# Minibinder variants against ribosomal protein uL18

Target, large ribosomal subunit protein uL18 from Anaplasma phagocytophilum: MSLFDLKRAERRRRRVRLKLRSLSSIRLSVFKSNRHFYAQLIDDEAGRTVAAASTLESEVLAVASRRVNAGAVKIVAKLLAERISGLDAAYRKFVFDRGSYRYMGVVAAFADELRSLGFEF

Starting binder: QEGLEIAQADLKMLQQADPEDARAAGAYIRRGFSKEVLRELVRLMREAEARGELKSYLDEIAFDLEEKIAQ

Modelled complex:
């Protein structure tokens, strides 16, 4: 194997590594307040939010109270799942970016519901 | 790279946060997003402010984000 072949192989490995890091930078980001729960699926490589859902949407307001509770966030999870399902299959596996939130309460209810709908994170 | 759609979603979240929750929302954004996204967000906030569409309690958050970007 020539030196040029080794350098070409290294460049290919670097490109594959960067592509894999790009796919792993797909993150499910959440923010919770007393009245609102927000979820975004973010593709950091593309610099865009590819799907989002929140308790302020009319679909959630029509069937849930205006308070952030387990029922409301489960509806948010179902709505987000529906929106992700319309996207490239690569967006069905991501990293949970809960920031400083503990995995409990409405955050856990949301995440558990989304996992039960077939998403891996 | 591009951050506009992330920044647009973040601004929507900030405008919907209660005044009591606004600091927490700002801290979430400041910690969770790149300087590139924060620059786009600050630009959108200052544009909204110029149009009279930015809630007044978000001015302090915009200042905090500008400080983060400068670091």
């Amino acid at each position: 194997m020539s030196l040029f072949d080794l350098k070409r192989a290294e460049r290919r490995r670097r490109r594959v590594r960067l592509k894999l890091r790009s796919l792993s930078s797909i993150r499910l980001s959440v923010f919770k307040s007393n009245r609102h729960f927000y979820a975004q699926l973010i593709d950091d490589e593309a610099g865009r939010t590819v799907a989002a859902a929140s308790t302020l949407e009319s679909e959630v307001l029509a069937v849930a109270s205006r308070r952030v509770n387990a029922g409301a966030v489960k509806i948010v999870a179902k709505l987000l799942a529906e929106r992700i399902s319309g996207l490239d299959a690569a967006y069905r596996k991501f990293v949970f970016d809960r920031g400083s939130y503990r995995y409990m309460g409405v955050v856990a209810a949301f995440a558990d519901e989304l996992r039960s709908l077939g998403f891996e994170f | 790279q591009e951050g506009l759609e992330i920044a647009q979603a973040d601004l929507k979240m900030l405008q919907q946060a209660d005044p009591e929750d606004a600091r927490a929302a700002g801290a979430y954004i400041r910690r969770g997003f790149s300087k590139e996204v924060l620059r786009e967000l600050v630009r959108l906030m200052r544009e909204a402010e110029a149009r009279g569409e930015l809630k007044s309690y978000l001015d302090e958050i915009a200042f905090d984000l500008e400080e983060k970007i400068a670091q």

The site lay across the target's strands and adjoining loops. On binder helix 1, Glu5 and Ile6 met the target around Ile42 and Arg48, Asp10 hydrogen-bonded to target Gln40, and Met13 rested on target Phe31 and Tyr38. On helix 2, binder Ala24, Ala25 and Tyr28 gathered around target Phe31, while binder Asp18 and Asp21 engaged the target loop carrying Ser33 and Arg35.

All structures and effects here were computed, and none was measured in a laboratory. Each candidate was made from, and compared with, the best design up to that point, called the parent sequence. Mutations always refer to the binder.

## p.Ala9Thr and p.Gln16Arg

The pair p.Ala9Thr and p.Gln16Arg was predicted to be neutral, so the parent sequence stayed. Threonine, like alanine, only grazed target Gln40 and Thr49. Arginine leaned on target Leu56 as glutamine had, probably because both offer a stretch of methylene groups.

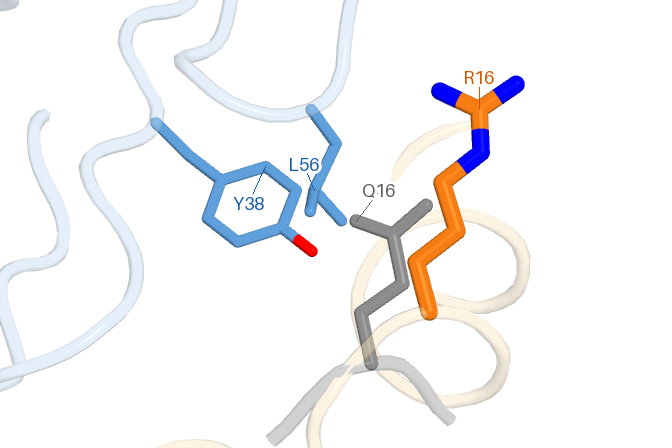
The p.Gln16Arg mutation near target Tyr38 and Leu56, with the old side chain in gray, the new one in orange and target residues in blue. Here and below, any dashes link polar atoms that lie close in one sampled model; only those that persist from model to model count as bonds in the text.

## p.Glu5Met and p.Tyr28Leu

Together, p.Glu5Met and p.Tyr28Leu were predicted to be severely damaging and were dropped. Binder Glu5 had formed a salt bridge with target Arg48, while Tyr28 had hydrogen-bonded to target Ser29 and lain against Val30 and Phe31. The candidate could not be placed reliably, but neither replacement can make those polar interactions, which may explain the loss.

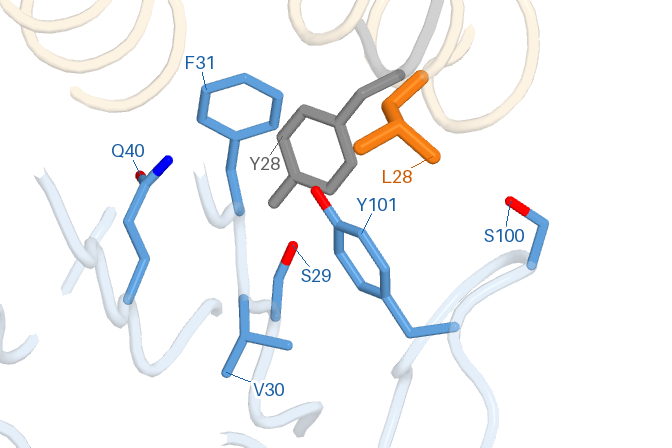
The p.Tyr28Leu mutation overlaid on the parent pose, with target Ser29, Val30, Phe31 and Gln40.

## p.Asp10Glu and p.Ala25Val

A large reduction in affinity was expected from p.Asp10Glu with p.Ala25Val, and neither was kept. The modelled binding position was uncertain. A longer acid might have spoiled the hydrogen bond to target Gln40, or valine, branched close to the backbone, might have fitted poorly where alanine touched target Phe31.

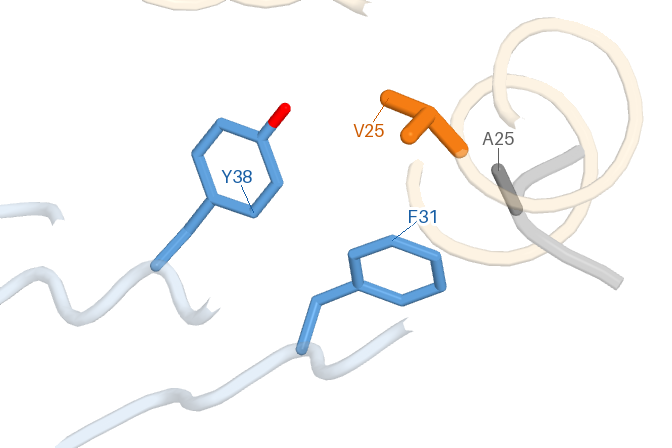
The p.Ala25Val mutation beside target Phe31 and Tyr38.

## p.Met13Val and p.Ala24Phe

The candidate carrying p.Met13Val and p.Ala24Phe was predicted to be strongly deleterious and was set aside. Both original residues had touched target Phe31, and the methionine also reached target Tyr38. No dependable complex emerged, so lost reach at position 13 and crowding at position 24 remained only possibilities.

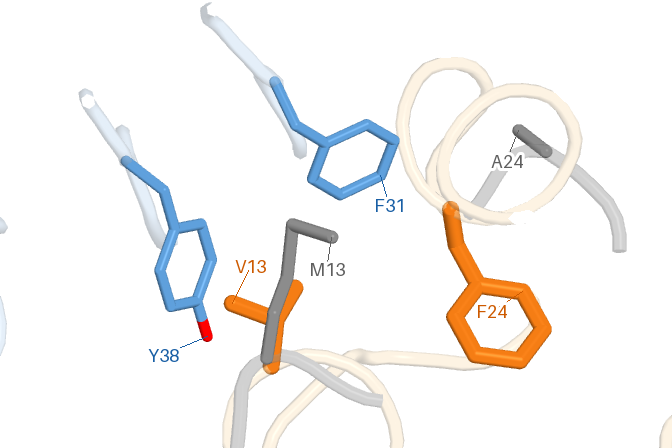
The p.Met13Val and p.Ala24Phe mutations overlaid on the parent pose, with target Phe31 and Tyr38.

## p.Gln1Trp and p.Asp21Asn

Combining p.Gln1Trp with p.Asp21Asn was expected to reduce affinity sharply, leaving the parent sequence in place. Binder Gln1 had made no lasting contact, whereas Asp21 had hydrogen-bonded to target Ser33. Losing a negative charge near target Arg35 was a plausible cause, although the candidate's placement was unreliable and the tryptophan could have contributed.

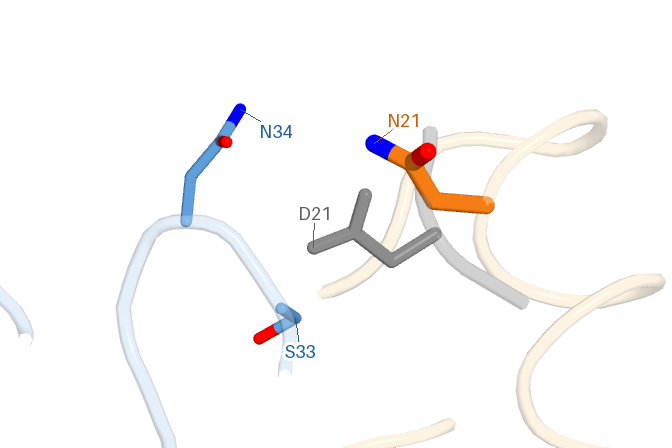
The p.Asp21Asn mutation beside target Ser33 and Asn34.

## p.Asp18Arg and p.Ala25Leu

The mutations p.Asp18Arg and p.Ala25Leu were predicted to be damaging and were not retained. Binder Asp18 had paired with target Arg35, and Ala25 had touched target Phe31. Replacing a salt bridge with neighbouring positive charges could have caused repulsion, but the modelled complex was too uncertain to show it.

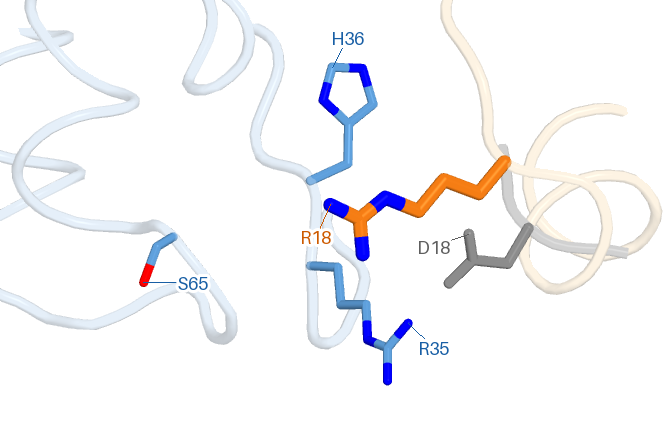
The p.Asp18Arg mutation with target Arg35, His36 and Ser65.

## p.Asp10Asn and p.Arg31Thr

Introducing p.Asp10Asn and p.Arg31Thr was predicted to be beneficial, and both entered the parent sequence. Asparagine kept the hydrogen bond to target Gln40, and position 31 had no stable contact before or after. Elsewhere, binder Tyr28 gained a hydrogen bond to target Gln40, and binder Met13 reached target His36. An amide can both donate and accept hydrogen bonds, which may have suited the network around that glutamine, though neither mutation was tested alone.

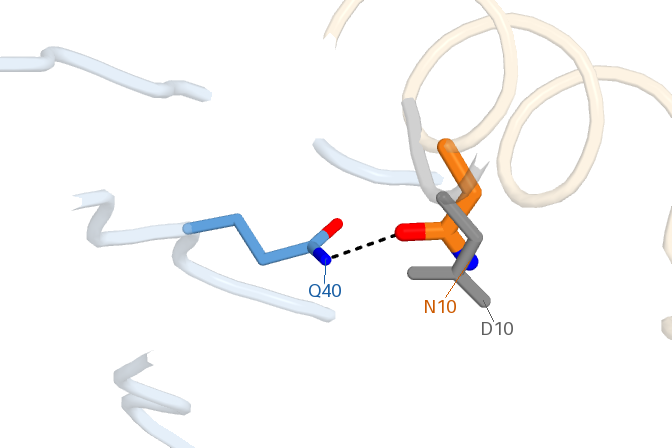
The p.Asp10Asn mutation beside target Gln40.

## p.Thr31Glu and p.Phe63Ala

Affinity was expected to be enhanced by p.Thr31Glu with p.Phe63Ala, and both were carried forward. Neither position 31 in helix 2 nor position 63 in helix 4 touched the target consistently, with old or new side chains. The contacts did not explain the gain.

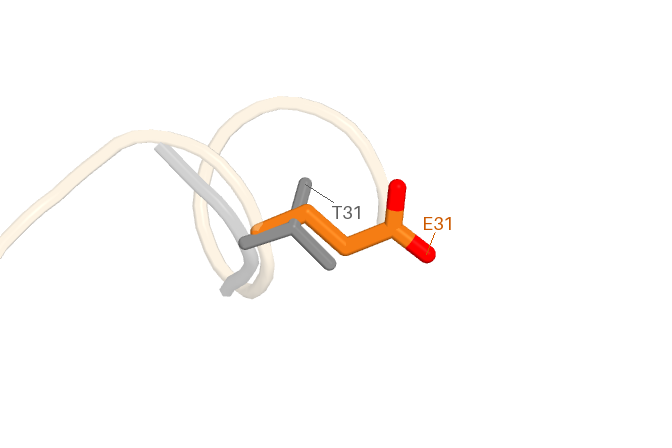
The p.Thr31Glu mutation, with no target residue near enough to draw.

## p.Ala25Leu and p.Ser56Asp

The combination of p.Ala25Leu and p.Ser56Asp was predicted to be tolerated, without displacing the parent sequence. Leucine sat against target Phe31 as alanine had, and position 56 stayed off the interface. Target His36 traded its contact with binder Met13 for a hydrogen bond to binder Asp18. Room for leucine here suggested that p.Asp18Arg had driven the earlier loss, although the parent sequence had since changed.

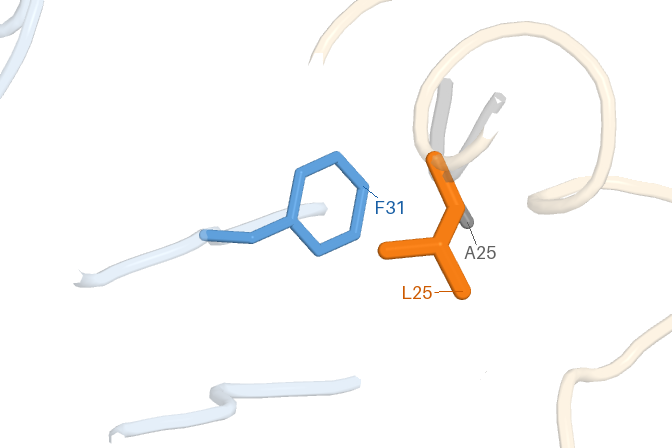
The p.Ala25Leu mutation beside target Phe31.

## p.Ile6Glu and p.Asn10Thr

Paired, p.Ile6Glu and p.Asn10Thr were predicted to be highly deleterious and were discarded. Binder Ile6 had nestled against target Ile42, Gly47 and Arg48, and Asn10 had bonded to target Gln40. No trustworthy arrangement was obtained. Partly burying a charge beside the target's isoleucine could have been costly, and threonine may have been too short to reach the glutamine.

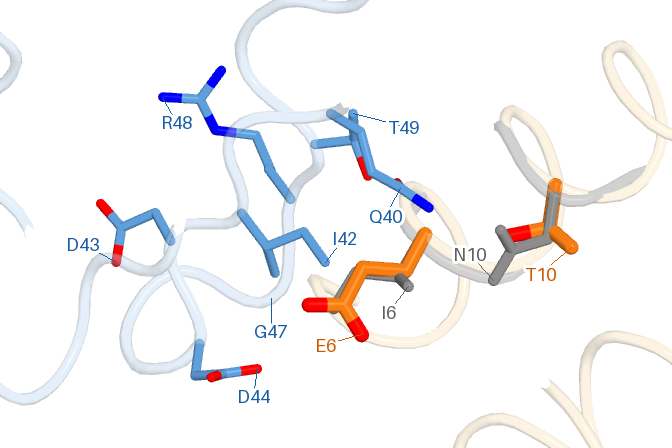
The p.Ile6Glu and p.Asn10Thr mutations overlaid on the parent pose, with target Gln40, Ile42, Gly47 and Arg48.

## p.Asn10Asp and p.Tyr28Arg

The reversion p.Asn10Asp, made with p.Tyr28Arg, was expected to reduce affinity greatly, and the parent sequence stood. The binder shifted, and its Asp10 bonded to target Tyr38 instead of Gln40. Arginine lay against target Phe31 and Tyr101 but lacked tyrosine's hydrogen bonds to target Ser29 and Gln40. Binder Glu5 also lost its salt bridge to target Arg48. Since aspartate had been compatible with the original pose, the arginine seemed the likelier cause of the shift.

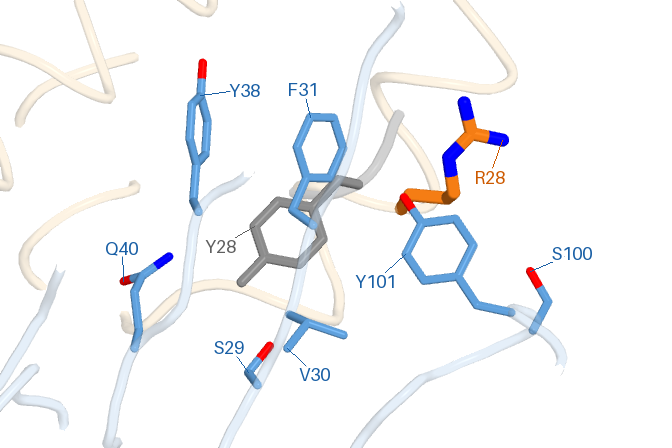
The p.Tyr28Arg mutation among target Ser29, Phe31, Tyr38, Gln40 and Tyr101.

## p.Ala17Leu and p.Ala24Lys

The pair p.Ala17Leu and p.Ala24Lys was predicted to be advantageous and joined the parent sequence. In the binder's loop, alanine had only brushed target His36, whereas leucine settled against both His36 and Leu56. Lysine preserved the contact with target Phe31, presumably through its hydrocarbon stem. Binder Asp21 gained a salt bridge to target Arg35 as binder Glu20 lost one. Binder Gln16 touched target Leu56 again, and binder Met13 left target His36. Fuller packing at the loop was a reasonable explanation, but the lysine may have shared in the gain.

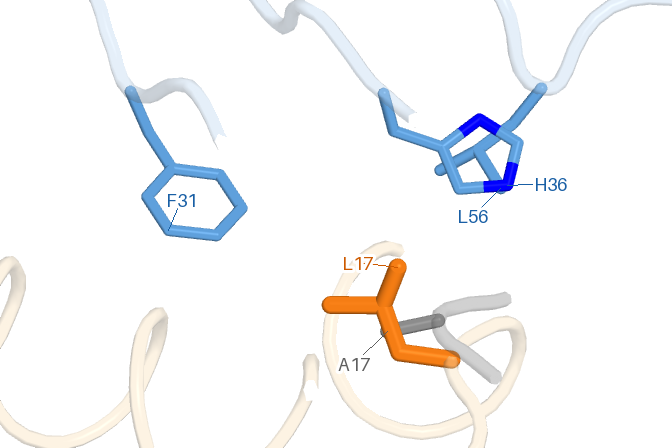
The p.Ala17Leu mutation with target Phe31, His36 and Leu56.

## p.Ala9Glu and p.Leu17Ala

Making p.Ala9Glu alongside p.Leu17Ala was predicted to be very damaging, so both were dropped. Returning to alanine removed the packing against target His36 and Leu56, and binder Asp21 lost its salt bridge to target Arg35. Glutamate still touched target Thr49, as Ala9 had. The result fitted a useful role for Leu17, though a larger, charged residue against the strand may also have hurt.

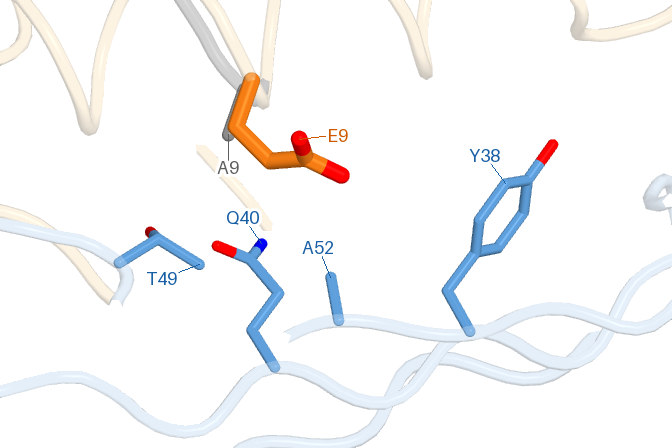
The p.Ala9Glu mutation with target Tyr38, Gln40, Thr49 and Ala52.

## p.Glu2Ala and p.Glu40Asn

Little change in affinity was expected from p.Glu2Ala and p.Glu40Asn, and the parent sequence was retained. Binder Glu2 had only skimmed target Glu45, and alanine made no persistent contact. Position 40 in binder helix 3 remained outside the interface, so there was apparently little to lose.

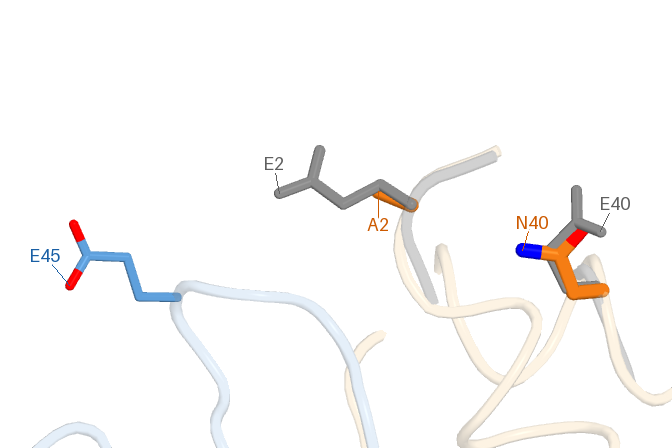
The p.Glu2Ala and p.Glu40Asn mutations, with target Glu45.

## p.Asp21Thr and p.Tyr28Ile

The mutations p.Asp21Thr and p.Tyr28Ile were predicted to be severely deleterious and were not adopted. Binder Asp21 had engaged target Ser33 and Arg35, while Tyr28 had bridged target Ser29 and Gln40. Threonine lacks the charge, and isoleucine lacks both ring and hydroxyl. Either loss could have mattered, but the binder's position was too doubtful to tell.

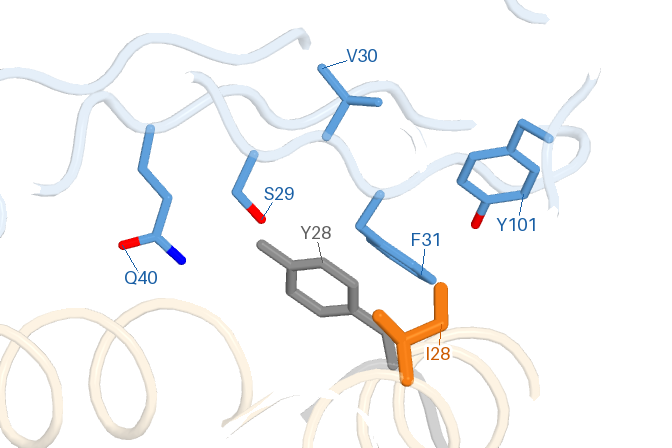
The p.Tyr28Ile mutation overlaid on the parent pose, with target Ser29, Val30, Phe31 and Gln40.

## p.Asn10His and p.Tyr28Gln

With p.Asn10His and p.Tyr28Gln, affinity was expected to fall steeply, and the parent sequence stayed. Histidine kept the bond to target Gln40. Glutamine still touched target Phe31 but hydrogen-bonded to the target's Val30 backbone and Tyr101, in place of Ser29 and Gln40. Binder Leu17 moved from target Leu56 to Phe31, and binder Asp21 exchanged target Arg35 for His36. The new contacts apparently did not make up for the original network.

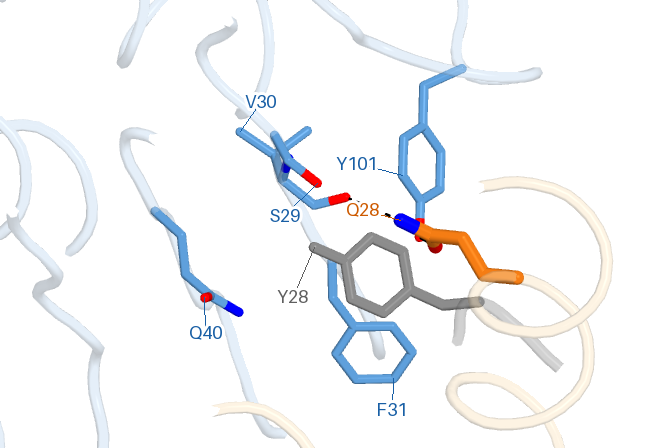
The p.Tyr28Gln mutation among target Ser29, Val30, Phe31, Gln40 and Tyr101.

## The design with p.Asp10Asn, p.Ala17Leu, p.Ala24Lys, p.Arg31Glu and p.Phe63Ala

The best sequence overall: QEGLEIAQANLKMLQQLDPEDARKAGAYIREGFSKEVLRELVRLMREAEARGELKSYLDEIAADLEEKIAQ

This design was predicted to be far better than the start, and its interface was modelled with confidence.

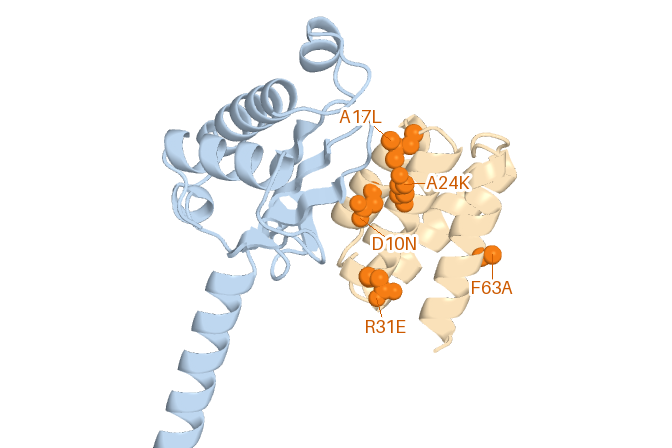
The whole final complex, with the target in pale blue, the binder in pale orange and side chains that differ from the start as orange spheres.

## What the predictions favored

At the centre of the site, the predictions favored binder Tyr28, with its ring against target Val30 and Phe31 and hydrogen bonds to target Ser29 and Gln40, alongside an amide at binder position 10. They also favored hydrophobic binder side chains on exposed nonpolar patches: Ile6 on target Ile42, Met13 on target Tyr38, and Leu17 on target His36 and Leu56. Binder Gly32 and Phe33, never varied, met target Arg27 and Ile42 respectively. Aspartates at binder positions 18 and 21 complemented target Arg35. Beside target Phe31, alanine or lysine fitted at position 24, and alanine or leucine at 25.

Every candidate that replaced binder Tyr28 or removed either of those aspartates fared worse. So did those with glutamate at 6, 9 or 10, threonine or histidine at 10, valine at 13 or 25, or phenylalanine at 24. Because mutations came in pairs, the predictions argued for caution with each of these without establishing its individual cost.